The site on this target, a DUF3263 domain-containing protein from Rhodococcus, posed a problem of mixed chemistry. Its largely helical surface set aliphatic and aromatic side chains beside acidic and basic ones, so a binder had to cover greasy patches without burying unpartnered charges. The binder was a nanobody (VHH), numbered here sequentially along its chain, as is the target. All structures and binding outcomes below were predicted by computation, and none was measured.

Target sequence: MTKDELAMLDFAVKWAPFGGGDEHILPEFGVFPAVFYRRLQRLLTRHPSVNDSVRRRLDELCTVKLTPARPDRRRSHSRVPTMH

Starting design: QVQLVESGGGLVQPGGRLRLSCAASGFVSSISFEQWYRQSPGTERELVAAIFSDGSRTDYGDSVKGRFTISRDNAKTTVYLEMNSLKPEDTATYYCSAVGVRGEYWGRGTQVTVSS

The predicted pose of the binder on its target:
């Protein structure tokens, strides 16, 4: 796992309970959120050693972020899932 | 490996106050954030509060905003939950959790009972 890959994982893990930290992605990584989350999905596939619970959290986050937006009254990405 | 030990739970009257502590030991440098969850019998776990491991950001569940405060002592790797204006609906087992790239760790929980 490269230094850059580890930085993406740490960022995604710590921001997941806060809805993903999308406004910080461009300043931190130089890419738009959609590119970041597609790269994160690929990173998770390349590294089977990532803990299963952490993987589930990040897979769920990527799914939410890469799915077409839902109405504002139901902010699907604004809350961490109640488990794990 | 990270071990988490909660303390500070107990029985308190409505309107009362408690402070929970979660002491972390082991390989704590890999932790990205800590959190408190709670669960009452017959319900799903509910996120209570979360904090970055550097203490720079916090977030709260809607039902506890303005009443609970999460904080941490960076030097001692301890996370706190200050609970004020306690209500009977706050009765639950409170779990401390620490999450990082290497894993997600949970304490055994501490019981908080709010009863008149």

## Candidate 1: Gly100 to Ser

Gly100, in the binder's CDR3 loop, only grazed the target's Val13 and Val54. With Ser in its place, predicted binding fell. The complex could not be modelled reliably, so new contacts were unknown. Even a small side chain may have crowded the site or restricted the loop's backbone.

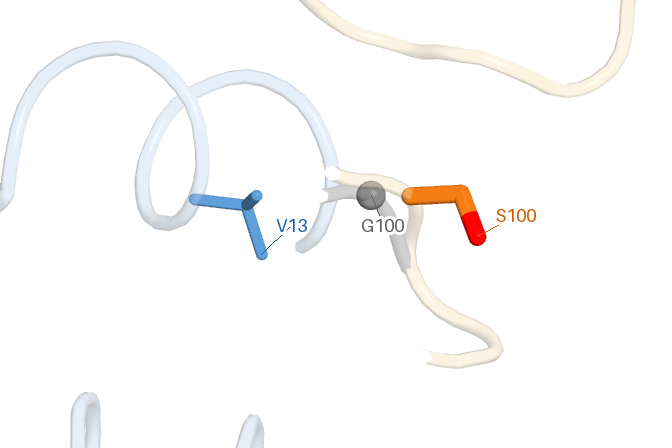
Gly100 to Ser near the target's Val13, with the old residue gray, the new one orange and target residues blue. The close-ups each come from a single predicted structure, whose polar contacts are dashed; the text goes by what most predictions agree on, which may be fewer bonds.

## Candidate 2: Glu104 to Thr

Glu104, also in CDR3, hydrogen-bonded to the target's Ser53 and formed a salt bridge with the target's Arg57. In the Thr variant, the modelled interaction was greatly weakened. No dependable binding arrangement emerged, perhaps because Thr is short and has no charge to pair with arginine.

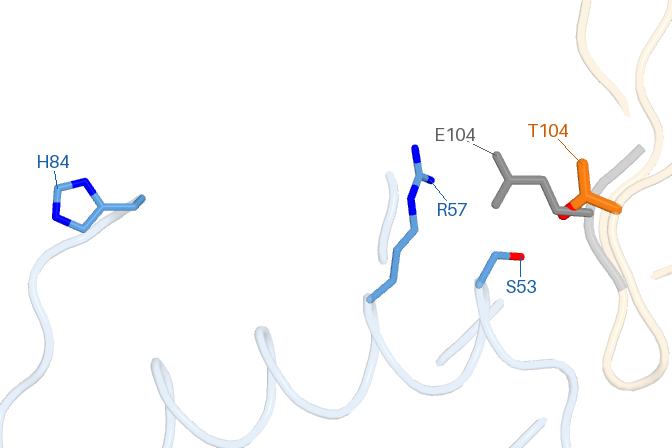
Glu104 to Thr, with the target's Ser53, Arg57 and His84.

## Candidate 3: Val101 to Met

The binder's Val101, in CDR3, rested against the target's Leu9 and Asp10. On changing it to Met, recognition was predicted to deteriorate. The binder's placement became uncertain. Met is also hydrophobic, so its longer, more flexible shape was the likelier difficulty.

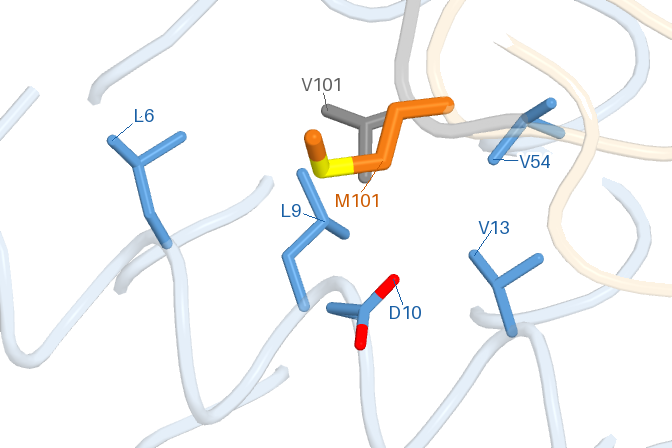
Val101 to Met, with the target's Leu6, Leu9, Asp10, Val13 and Val54.

## Candidate 4: Glu104 to Gln

This change replaced the binder's link to the target's Ser53 and Arg57 with an amide. It rendered the binder far less potent in the prediction, with no trustworthy pose. Gln keeps the length of Glu and can still hydrogen-bond, which pointed to the negative charge as the missing ingredient.

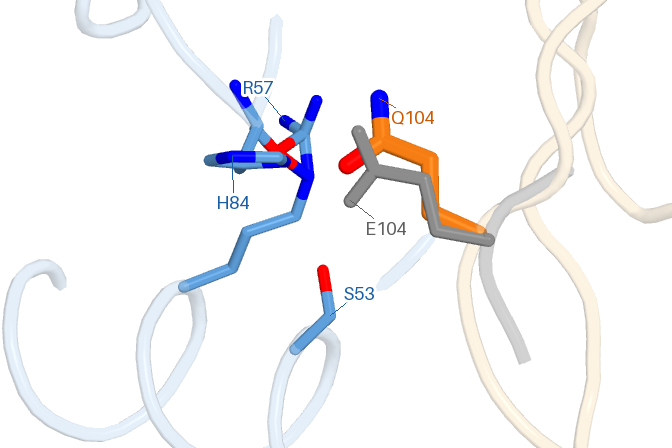
Glu104 to Gln, overlaid on the earlier design's pose, with the target's Ser53, Arg57 and His84.

## Candidate 5: Gly100 to Phe

Here an aromatic ring replaced the glycine lying lightly against the target's Val13 and Val54. With Phe in place, computed binding fell steeply, and the docking was unresolved. Together with the Ser result, this suggested little room for a side chain, whether polar or greasy.

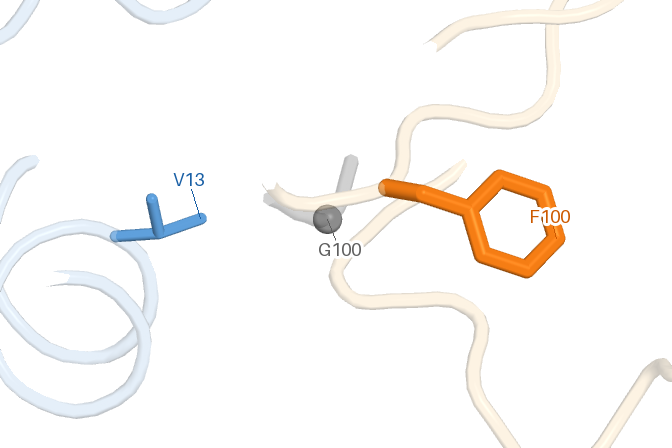
Gly100 to Phe near the target's Val13.

## Candidate 6: Arg57 to Gly

The binder's own Arg57, in CDR2, lay against the target's Trp15 and Phe18 and hydrogen-bonded to its His24. In the Gly variant, the predicted interaction was much weaker. No reliable complex was obtained. Arginine's long chain and flat, charged tip suit aromatic rings, and Gly probably left these uncovered while loosening the loop.

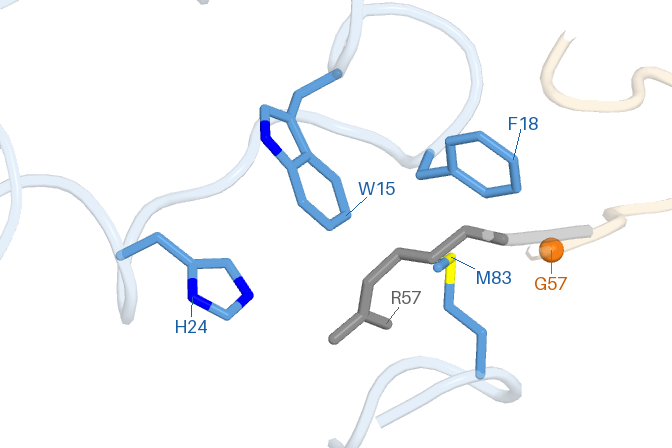
The binder's Arg57 to Gly, with the target's Trp15, Phe18, His24 and Met83.

## Candidate 7: Val99 to Asp

Val99, in CDR3, made only glancing contact with the target's Val13, Val54 and Arg57. With the change to Asp, recognition was expected to deteriorate sharply. The pose was left in doubt. Despite the nearby arginine, a carboxylate beside two valines may have been costly to strip of water.

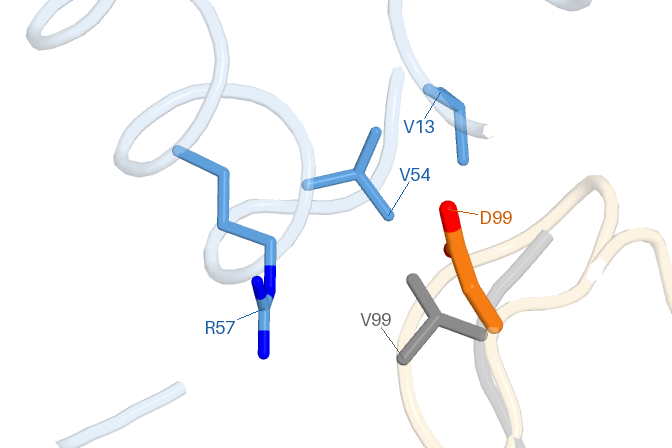
Val99 to Asp, overlaid on the earlier design's pose, with the target's Val13, Val54 and Arg57.

## Candidate 8: Val99 to Gln

The same valine, at the edge of the target's Val13, Val54 and Arg57, became a neutral amide. The change left the binder far less potent in the model, again without a credible pose. Charge alone therefore seemed not to explain the Asp result, and Val's compact, nonpolar shape probably mattered.

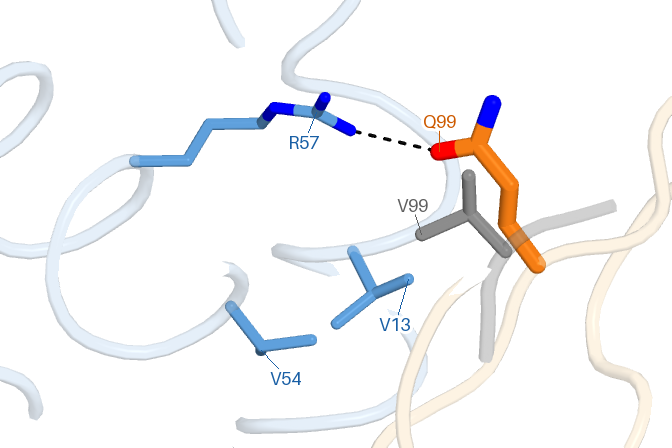
Val99 to Gln, with the target's Val13, Val54 and Arg57.

## Candidate 9: Glu34 to Met

Glu34, in the binder's CDR1, had no persistent contact with the target. With Met in place, predicted binding rose, and this became the best design so far. Met34 made no lasting contact either, but the binder's Arg102 gained a hydrogen bond to the target's Ser49. The effect was presumably indirect, perhaps through better support for CDR3, though the contacts did not establish a cause.

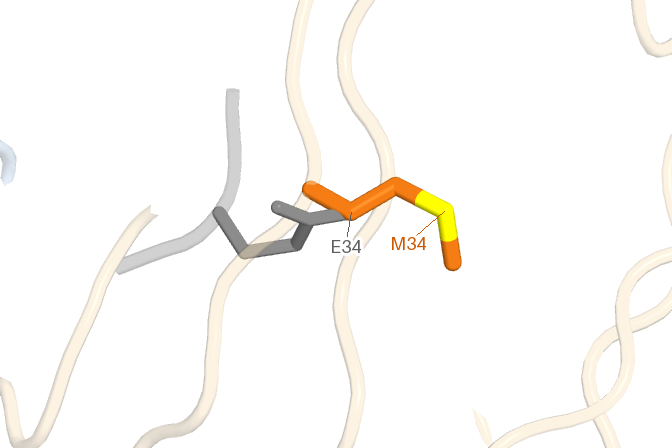
Glu34 to Met, with no target residue close enough to be drawn.

## Candidate 10: Glu104 to Tyr

In the Met34 design, the binder's Glu104 still formed its salt bridge with the target's Arg57. In the Tyr variant, the computed interaction was severely weakened, and no convincing arrangement was found. Like Thr and Gln, Tyr lacks a negative charge, and its ring apparently offered no substitute.

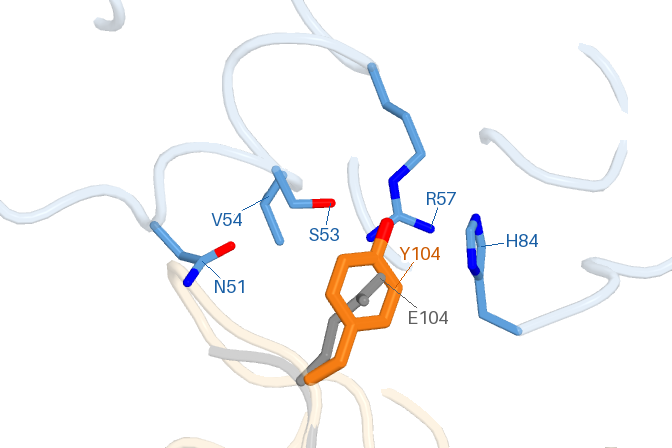
Glu104 to Tyr, overlaid on the earlier design's pose, with the target's Asn51, Ser53, Val54, Arg57 and His84.

## Candidate 11: Arg102 to Tyr

Arg102, in CDR3, hydrogen-bonded to the target's Ser49. On changing it to Tyr, recognition was predicted to improve, and the change was carried forward alongside Met34. Tyr102 lay against the target's Met1, Leu6 and Ser49. Covering these mostly nonpolar neighbours with a ring was probably worth more than the lost hydrogen bond.

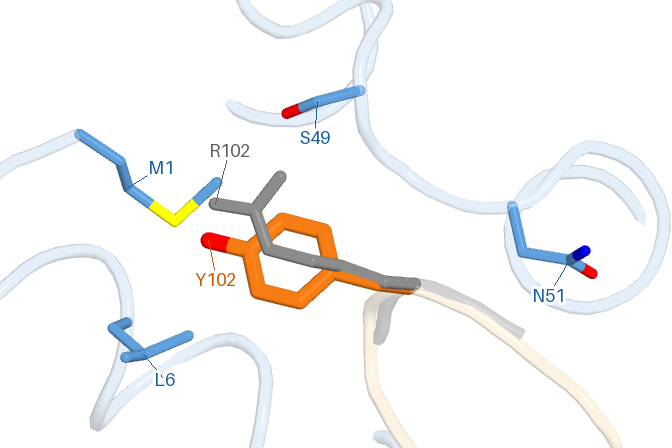
Arg102 to Tyr, with the target's Met1, Leu6, Ser49 and Asn51.

## Candidate 12: Phe52 to Leu

Phe52, in CDR2, nestled against the target's Lys14, Trp15 and Phe18. Leu rendered the binder less potent in the prediction than the best design so far. It touched the same residues, while the binder's Val101 gained contact with the target's Asp10 and the binder's Phe33 lost contact with the target's Lys14. The shorter, branched side chain may have filled the space less well.

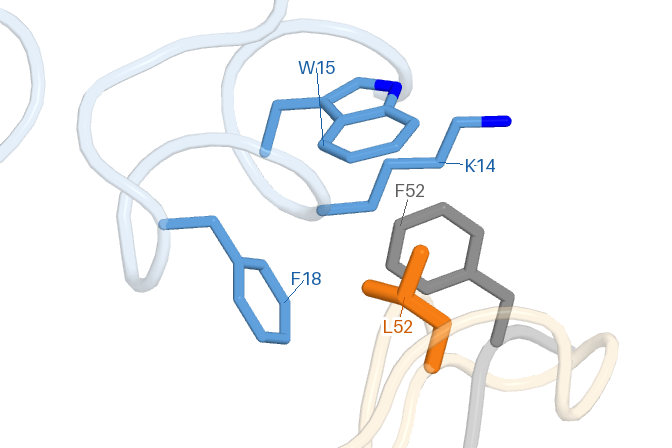
Phe52 to Leu, with the target's Lys14, Trp15 and Phe18.

## Candidate 13: Asp59 to Leu

Asp59, in CDR2, sat against the target's Phe18. With Leu in place, modelled binding rose, and the best design so far now carried Met34, Leu59 and Tyr102. Leu59 touched the target's Pro17 as well as Phe18. A hydrocarbon side chain likely suited these nonpolar rings better than a carboxylate did.

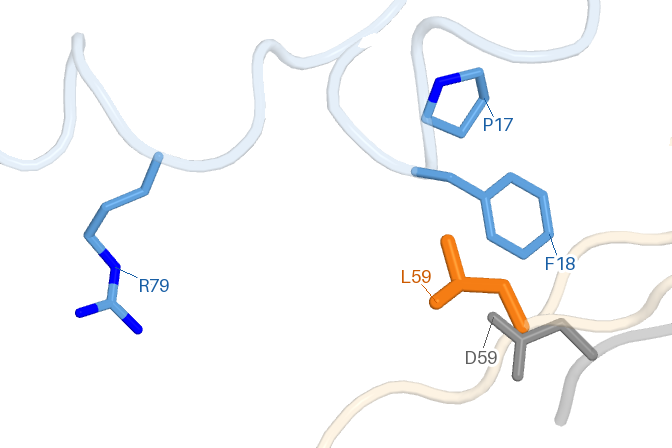
Asp59 to Leu, with the target's Pro17, Phe18 and Arg79.

## Candidate 14: Val101 to Asn

By now the binder's Val101 contacted the target's Leu6, Leu9 and Asp10, and its backbone hydrogen-bonded to that of the target's Asn51. In the Asn variant, the predicted interaction was drastically weakened. The complex could not be placed with any certainty. An amide was probably a poor match for the leucines, and the earlier Met result suggested that shape counted too.

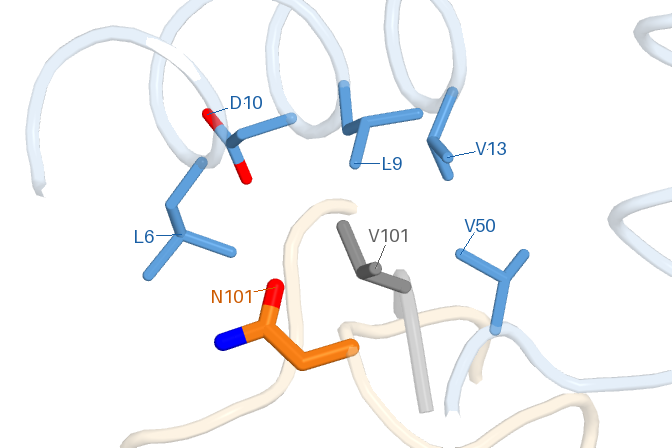
Val101 to Asn, overlaid on the earlier design's pose, with the target's Leu6, Leu9, Asp10, Val13 and Val50.

## Candidate 15: Phe52 to Met

This change returned to the binder's ring against the target's Lys14, Trp15 and Phe18. With Met, recognition was expected to continue essentially unaltered, and Phe52 was retained. Met52 kept those partners, and the binder's Phe33 and Ala50 gained contact with the target's Phe18. Phe33 again lost the target's Lys14, so that loss alone could hardly explain the Leu result. Flexible Met may have followed the surface more closely than Leu.

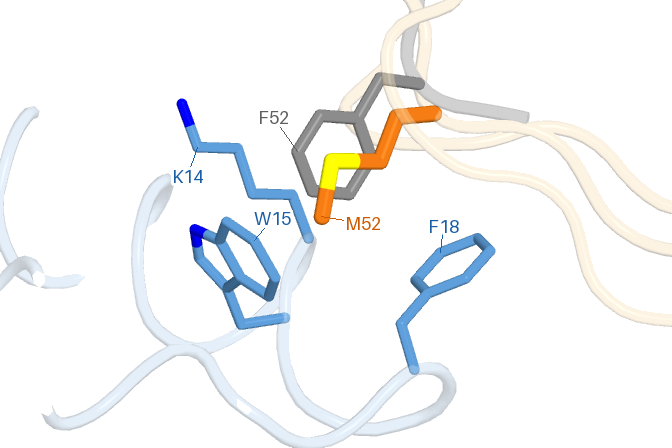
Phe52 to Met, with the target's Lys14, Trp15 and Phe18.

## Candidate 16: Ser32 to Arg

Ser32, in CDR1, hydrogen-bonded to the target's Asp10 and touched its Val13 and Lys14. Arg made the binder far less potent in the model. It kept those neighbours and formed a salt bridge with Asp10, and the binder's Val99 settled against the target's Arg57. However, the binder's Phe33 lost the target's Lys14, and its Val101 lost both the target's Leu6 and the backbone bond to Asn51. The bulky residue seemed to shift the interface at a cost the salt bridge could not repay.

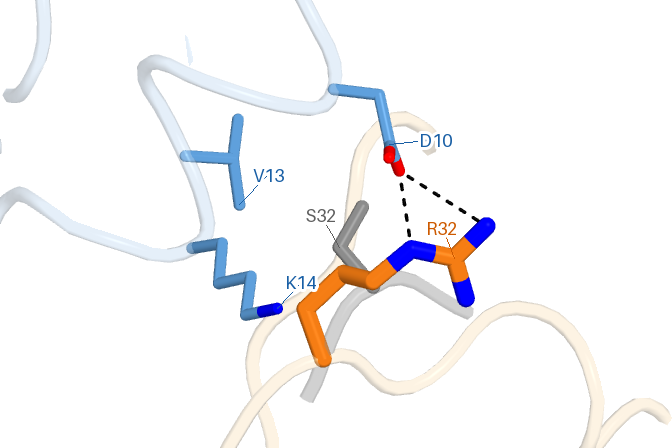
Ser32 to Arg, with the target's Asp10, Val13 and Lys14.

## Candidate 17: Val99 to Tyr

The binder's Val99 now just brushed the target's Val13 and Val54. With Tyr in place, predicted binding fell a long way, and no secure pose remained. As with Asp and Gln, the loss suggested a snug nonpolar space, which a large ring probably overfilled.

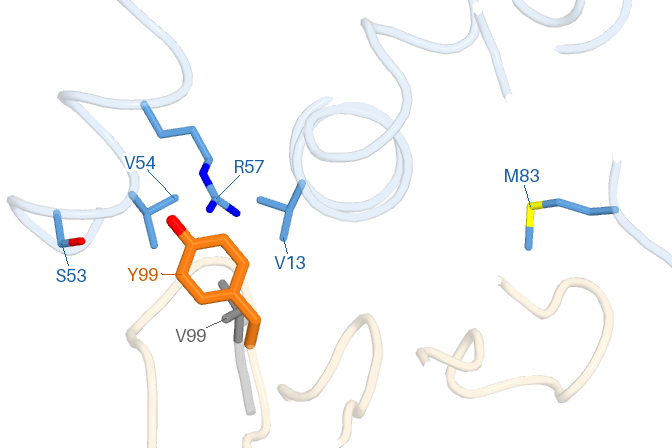
Val99 to Tyr, with the target's Val13, Ser53, Val54, Arg57 and Met83.

## The final design

Candidate 13 was the best overall, combining Glu34 to Met, Asp59 to Leu and Arg102 to Tyr. It was predicted to bind far better than the starting design, through a confidently modelled interface. In that model, the target's His84 also met the binder's Glu104 and its framework residues Tyr37 and Trp106.

Final design: QVQLVESGGGLVQPGGRLRLSCAASGFVSSISFMQWYRQSPGTERELVAAIFSDGSRTLYGDSVKGRFTISRDNAKTTVYLEMNSLKPEDTATYYCSAVGVYGEYWGRGTQVTVSS

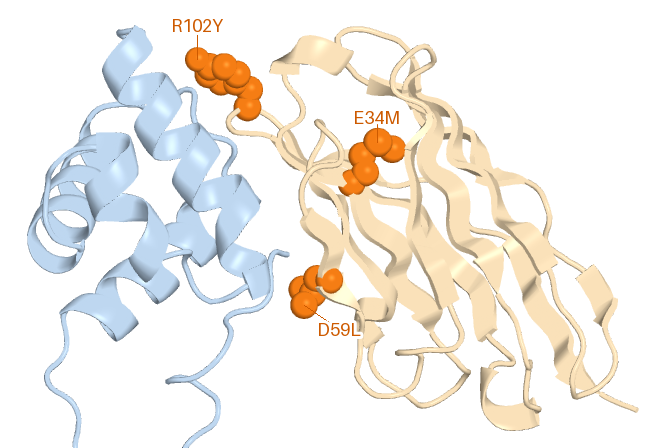
The whole final complex, with the target pale blue, the binder pale orange and the side chains that differ from the start as orange spheres.

## What this target wants

The predictions favored nonpolar cover on two target patches. Around the target's Lys14, Trp15, Pro17 and Phe18, that meant Phe or Met at binder position 52 and Leu at 59, supported by the long side chain of the binder's Arg57 and by Phe33, which was never varied. Around the target's Met1, Leu6 and Leu9, it meant compact Val at binder position 101 and aromatic Tyr at 102.

They also favored specific polar partners: the binder's acidic Glu104 for the target's Arg57 and Ser53, and small Ser32 for the target's Asp10. Met was preferred to Glu at binder position 34, despite making no steady contact.

The changes to avoid in the binder were neutralizing position 104, removing the side chain at 57, shortening 52 to Leu, putting bulky Arg at 32, and making 101 longer or polar. The binder's Val99 and Gly100 were also best left alone, since every replacement lowered predicted binding even though both touched the target only lightly.